# Mutating a minibinder against a YCII-related protein

The target, from a Bacillota YCII-related domain-containing protein: MNEQKMLYARTDYKLDEREVTEEEAMASMTYLQQLANERYLLAGVFGNMETEEVDGAMILFEAEDLAEAQRISDEDPIIKGGFYRYELKCWNLMVFPTNDKQ

The starting 77-residue minibinder: KSSLELAREFYALFRAIGEQNRQYLKGQVAATKKLYPGNKVRIRHAESLLEAHEQGQKFMERVLRKRIRRKEAAEAQ

Structure prediction before any mutation:
């Protein structure tokens, strides 16, 4: 059985004036880590040491299709709780590290 | 639980998960060097992931400590 998985990039946008509670942040981190133990998933935040503030997030993860990627994203506590909305785009890899020539 | 207690719990959880991930990435660097000792690009890629994680951990720990300090100051008023 040949199955192909795609990479999706989720970018989060603040939906609500409410701040994410620590409980929802812990739940989201736990959820994403559990997924990362089972599939290719990278999650990170934007920001820098000078500001010491988070100013965005991106999650790159594999899913079989857009519908699965949407289900995975919708179940994230910070999305499900209404704190953020997201955009999903299929990520089509064009350039990557290659071996040194022999 | 108070807002401050939750912030401290989040910080502790973040550090615990971060340390587990750091150890995993260190292991991946070592394994890559053993399995592909002459492949500089593959080794550099594994090292870059570890370095990116360490930088992200450092950044987020500062963010979370700042939040804790703000909450401590608010409770002292």
């Amino acid at each position: 059985m040949n199955e192909q998985k795609m990479l999706y990039a989720r970018t989060d946008y603040k939906l609500d004036e409410r701040e994410v509670t620590e409980e929802e942040a812990m739940a989201s981190m736990t959820y994403l880590q559990q997924l990362a133990n089972e599939r290719y998933l990278l999650a990170g935040v934007f920001g820098n040491m000078e500001t010491e503030e988070v100013d965005g997030a991106m999650i790159l993860f594999e899913a079989e299709d857009l519908a699965e990627a949407q289900r995975i994203s919708d179940e994230d506590p910070i999305i499900k709780g209404g704190f953020y909305r997201y955009e999903l785009k299929c990520w089509n890899l064009m350039v990557f590290p290659t071996n040194d020539k022999q | 639980k108070s807002s401050l207690e939750l912030a401290r719990e989040f910080y502790a959880l973040f550090r615990a998960i971060g340390e587990q991930n750091r150890q995993y990435l260190k292991g991946q660097v070592a394994a890559t060097k053993k399995l592909y000792p002459g492949n500089k690009v593959r080794i550099r890629h594994a090292e870059s992931l570890l370095e990116a994680h360490e930088q992200g951990q450092k950044f987020m720990e500062r963010v979370l400590r700042k939040r804790i300090r703000r909450k401590e100051a608010a409770e002292a008023q």

The binder's first helix lies against a target helix bearing Glu22, Met26, Met29 and Gln33. Its second helix covers the target's Val45, Met49 and Val54, the acidic loop pair Glu52 and Glu53, and Pro97. All structures and changes in binding described here are predictions, not measurements.

## Step 1: L13F and N39D

Binder Leu13 rests on target Met26 and Met29, and binder Asn39 hydrogen-bonds to target Asn99. What happens with phenylalanine and aspartate?

Result: Predicted binding is stronger, and both mutations are kept. Phe13 touches the same methionines, while Asp39 makes no steady contact. The ring may fit those flexible, sulfur-containing side chains better, though the two mutations cannot be judged separately.

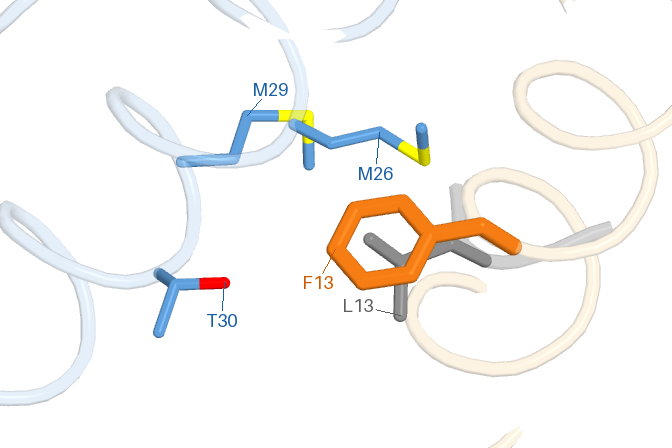
L13F beside target Met26, Met29 and Thr30, with the old side chain gray, the new orange and target residues blue. The close-ups each come from a single predicted structure, whose polar contacts are dashed; the discussion ignores those that don't recur across predictions.

## Step 2: F13I and R62W

Can isoleucine replace Phe13 on those methionines while tryptophan replaces Arg62, which touches target Met49 and Glu52?

Result: Predicted binding is far weaker, so the running best stands. No reliable pose emerges to show which mutation is responsible.

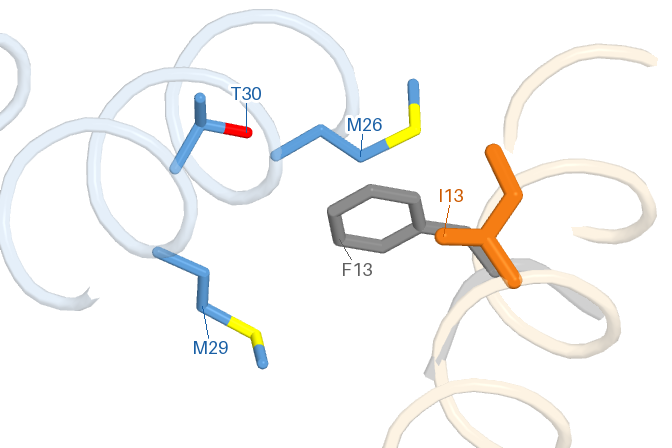
F13I overlaid on the earlier pose, near target Met26, Met29 and Thr30.

## Step 3: S48V

Ser48, in the binder's second helix, has no lasting target contact. Does valine make a difference?

Result: The mutation is predicted to stabilize the complex and is carried forward. Val48 also stays off the target, but binder Val41 gains packing and a backbone hydrogen bond with target Asn99, suggesting an indirect effect.

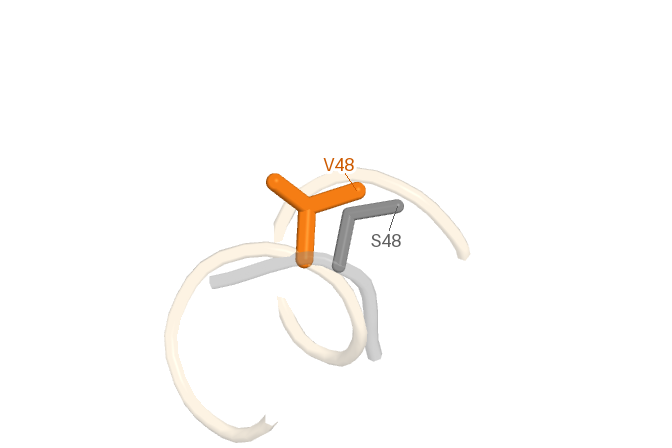
S48V, with no target residue near enough to draw.

## Step 4: I17M and Q57N

Neither Ile17 nor Gln57 of the running best steadily touches the target. How do methionine and asparagine fare?

Result: With stronger predicted binding, this becomes the running best. Met17 reaches target Met29, perhaps helped by its longer, flexible chain; Asn57 makes no steady contact. Binder Leu6, Glu9 and Asn21 gain contacts along the target helix, while binder Lys58 loosens from target Met49.

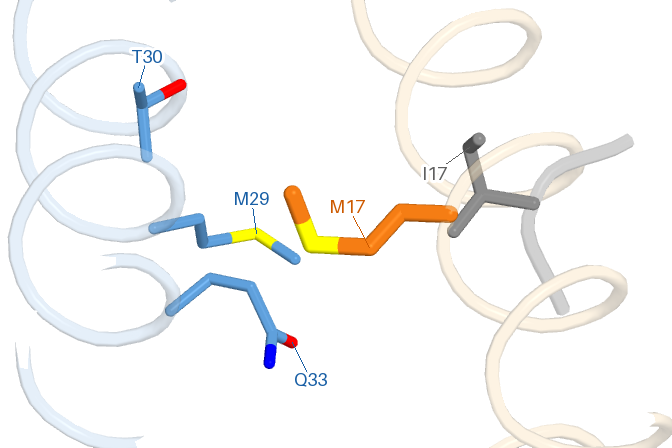
I17M near target Met29, Thr30 and Gln33.

## Step 5: F13Q and V41S

Binder Phe13 covers target Met26 and Met29, and binder Val41 lies along target Pro97 to Asn99. What if both turn polar?

Result: The pair is predicted to destabilize the complex greatly and is dropped. Gln13 loses Met29, Ser41 loses Asn99, and several first-helix contacts vanish. Reduced nonpolar packing is a likely cause.

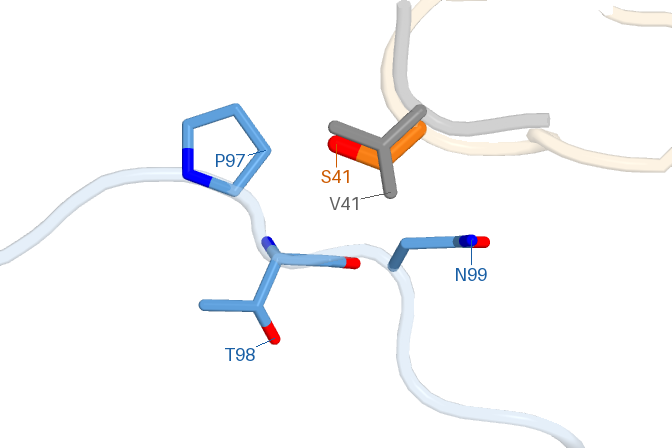
V41S beside target Pro97, Thr98 and Asn99.

## Step 6: S2T and F14V

Binder Ser2 sits off the interface, while Phe14 leans on target Met29. What do threonine and valine do?

Result: Predicted binding strengthens, and both join the running best. Thr2 stays free, Val14 still touches Met29, and binder Met60 leaves target Val45. These contacts do not explain the gain.

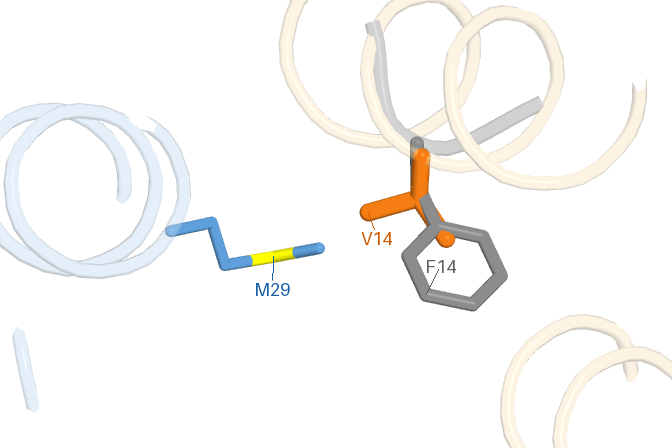
F14V next to target Met29.

## Step 7: F13W and R62F

Binder Phe13 sits on target Met26 and Met29; Arg62 touches target Met49 and salt-bridges to Glu52. How do tryptophan and phenylalanine compare?

Result: Predicted binding is much weaker, and neither is kept. Both rings retain the old neighbors, but Phe62 cannot form the salt bridge. Binder Leu6, Glu9 and Val14 lose contacts, possibly because bulky Trp13 props the helix away.

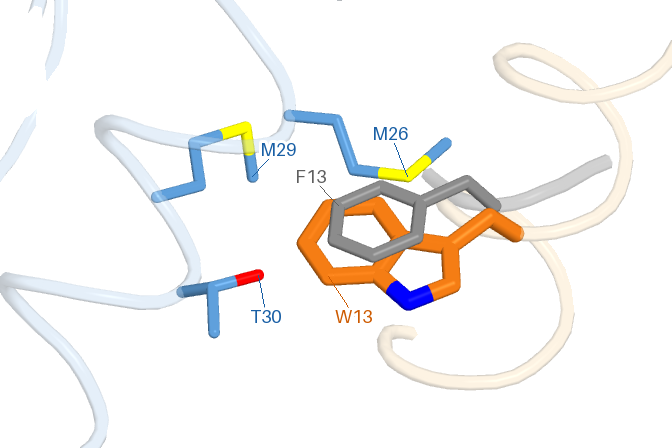
F13W with target Met26, Met29 and Thr30.

## Step 8: F59K and R62W

Binder Phe59 nestles among target Val45, Gly47, Asn48, Met49 and Val54, while Arg62 pairs with target Glu52. What follows from lysine and tryptophan?

Result: A large predicted destabilization leaves the running best unchanged. The pose is uncertain, but a charge in a largely nonpolar patch and a lost salt bridge could both be costly.

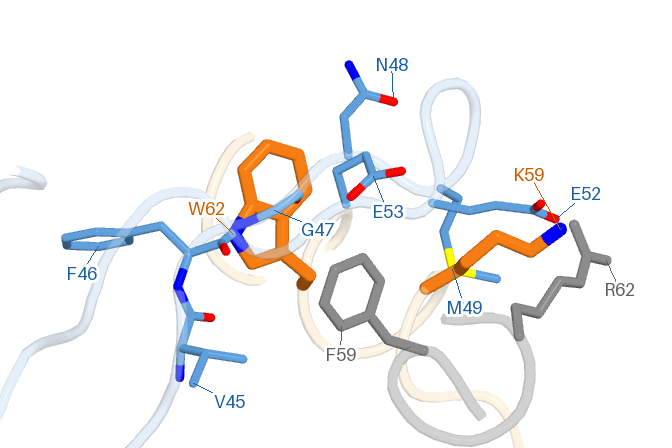
F59K and R62W overlaid on the earlier pose, with target Val45 to Met49, Glu52 and Glu53.

## Step 9: F59N and V63R

Binder Phe59 fills that same patch, and Val63 lies against target Glu52 and Glu53. What about asparagine and arginine?

Result: Predicted binding is far weaker, and both are discarded. Asn59 touches only target Met49. Arg63 hydrogen-bonds to the target backbone at Asn48 and Thr51, but binder Arg62 loses its salt bridge. The new bonds apparently cannot repay the losses.

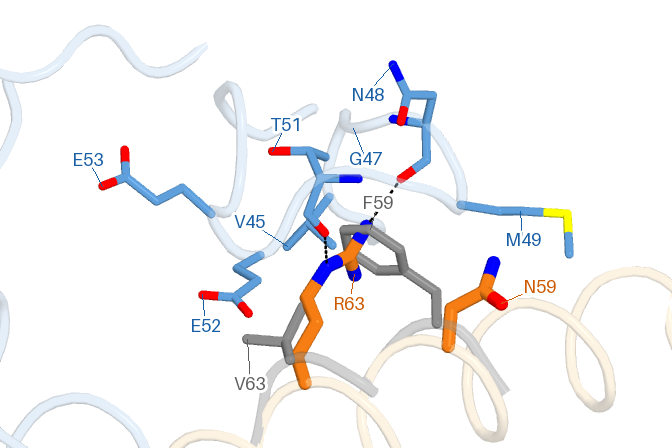
F59N and V63R among target residues including Val45, Met49, Thr51 and Glu52.

## Step 10: K58A and V63E

Binder Lys58 only grazes target Met49, while Val63 contacts the target's loop glutamates. How do alanine and glutamate behave?

Result: They are predicted to destabilize the complex severely and are set aside. The binder shifts, with Ala58 out of contact and Glu63 touching only target Glu53. Repulsion from the acidic loop may contribute.

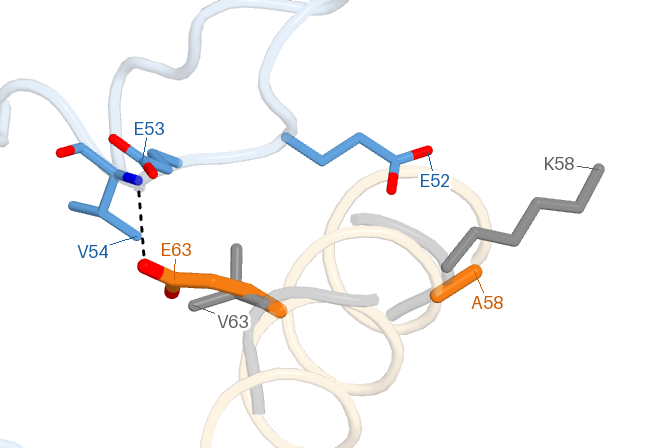
V63E and K58A with target Glu52, Glu53 and Val54.

## Step 11: E9N and V63K

What if binder Glu9, resting on target Met26, becomes asparagine, and Val63, beside the glutamates, becomes lysine?

Result: Predicted binding weakens sharply, so neither stays. The pose moves, Asn9 loses Met26, and Lys63 meets target Val54 instead of the glutamates. Opposite charge alone seems insufficient here.

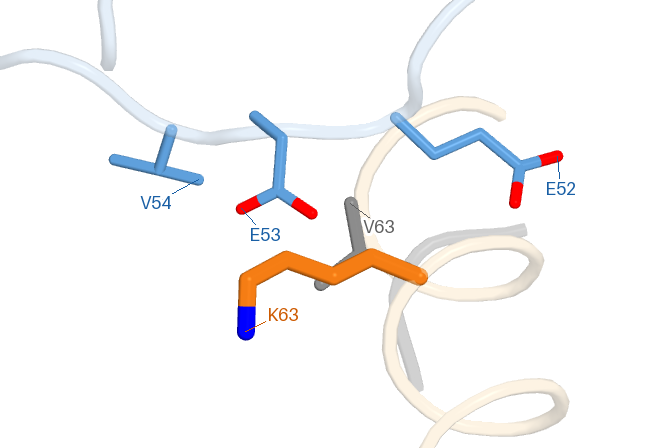
V63K near target Glu52, Glu53 and Val54.

## Step 12: S3D and R70V

Binder Ser3 and Arg70 just brush target Glu22 and Glu53, respectively. Do aspartate and valine change anything?

Result: Predicted binding is about the same, and the running best is retained. Neither new residue holds a contact, suggesting that these fringe positions contribute little.

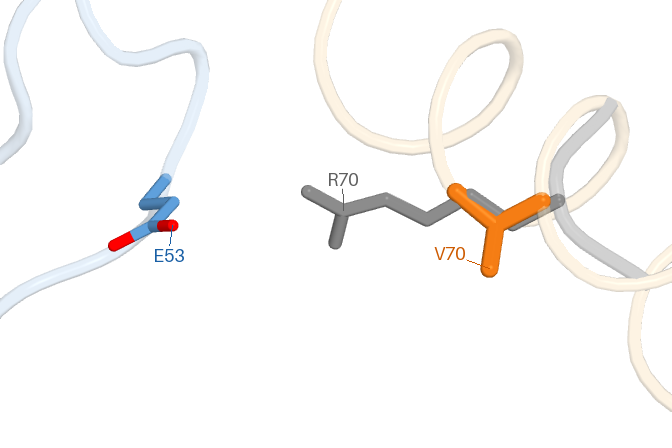
R70V near target Glu53.

## Step 13: V63R

What does arginine do on its own in place of binder Val63, against target Glu52 and Glu53?

Result: It is predicted to destabilize the complex greatly and is rejected. No dependable pose is found. Since variants with either charge here fare poorly, the position probably needs a compact, uncharged side chain.

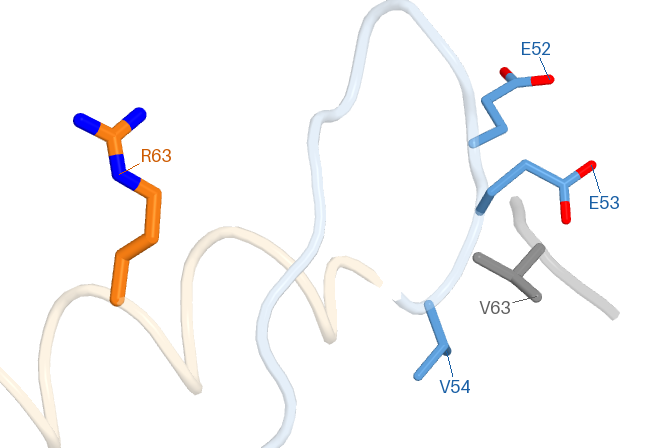
V63R overlaid on the earlier pose, with target Glu52, Glu53 and Val54.

## Step 14: F13L and K66R

Binder Phe13 spans target Met26 and Met29; Lys66 bonds to the target's Thr51 backbone and Glu53. What happens with leucine and arginine?

Result: Predicted binding is weaker, and the pair is dropped. Arg66 salt-bridges to both loop glutamates, but Leu13 loses Met29. The lost packing may outweigh the extra ion pair, consistent with step 1.

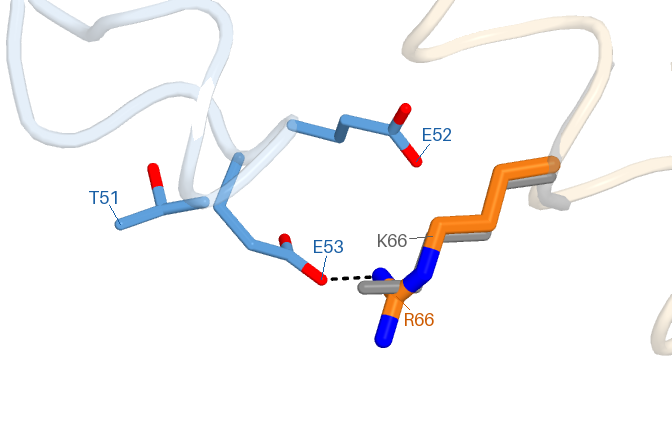
K66R beside target Thr51, Glu52 and Glu53.

## Step 15: M17N and R62H

Binder Met17 touches target Met29 and Gln33, and Arg62 engages target Met49 and Glu52. How do asparagine and histidine perform?

Result: Weaker predicted binding keeps the running best in place. Asn17 scarcely reaches its neighbors, and His62 trades the salt bridge for a hydrogen bond. Either shortened side chain could be responsible.

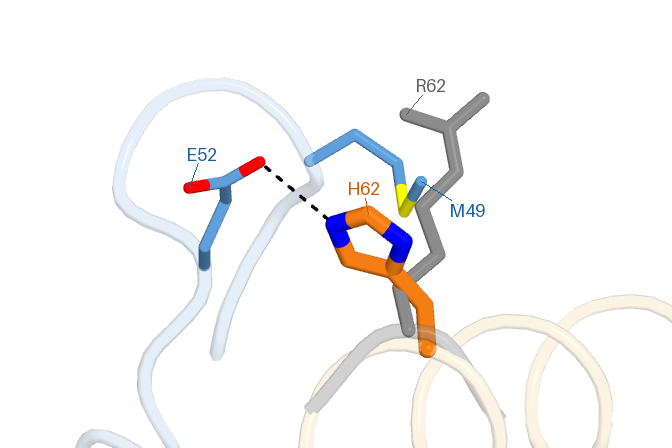
R62H with target Met49 and Glu52.

## Step 16: F13P and V41Q

What if proline replaces binder Phe13 on the target methionines, and glutamine replaces Val41 along target Pro97 to Asn99?

Result: Predicted binding is far weaker, and neither is adopted. The binder cannot be placed with confidence. Proline, lacking a backbone amide hydrogen, may disrupt the first helix, though glutamine could also contribute.

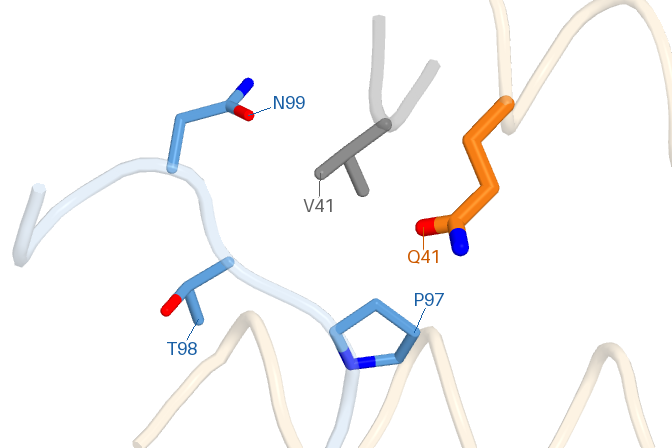
V41Q overlaid on the earlier pose, beside target Pro97, Thr98 and Asn99.

## The final design

The overall best comes from step 6: KTSLELAREFYAFVRAMGEQNRQYLKGQVAATKKLYPGDKVRIRHAEVLLEAHEQGNKFMERVLRKRIRRKEAAEAQ

It carries S2T, L13F, F14V, I17M, N39D, S48V and Q57N. Its predicted binding is far stronger than the starting design's, with a confidently modelled interface in which Asp39 does hydrogen-bond to target Asn99.

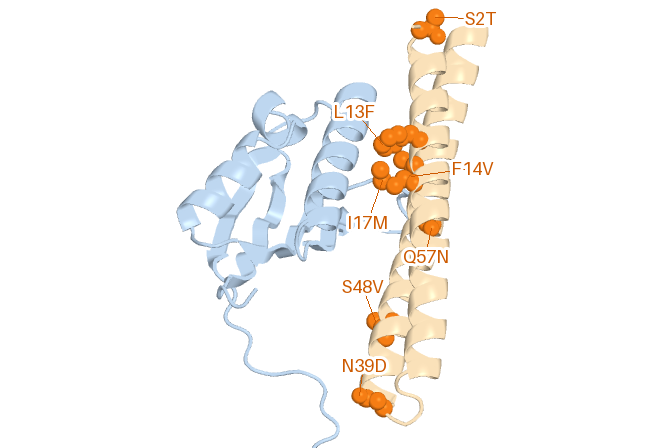
The final complex, with the target pale blue, the binder pale orange and mutated side chains as orange spheres.

## What this target wants

The predictions favor nonpolar packing bordered by salt bridges, although most evidence comes from paired mutations. On the binder's first helix, they favor Phe13 over target Met26 and Met29, supported by flexible Met17, with valine sufficient at 14. On the second, they favor Val41 against target Pro97 to Asn99, aromatic Phe59 among target Val45, Met49 and Val54, and Arg62 paired with target Glu52. Binder Val48 helps without direct contact.

They disfavor polar replacements at binder positions 13, 17, 41 and 59, smaller or larger residues at 13, and rings at 62. At 63, they favor keeping compact valine and avoiding charge, even positive charge, despite the neighboring target glutamates.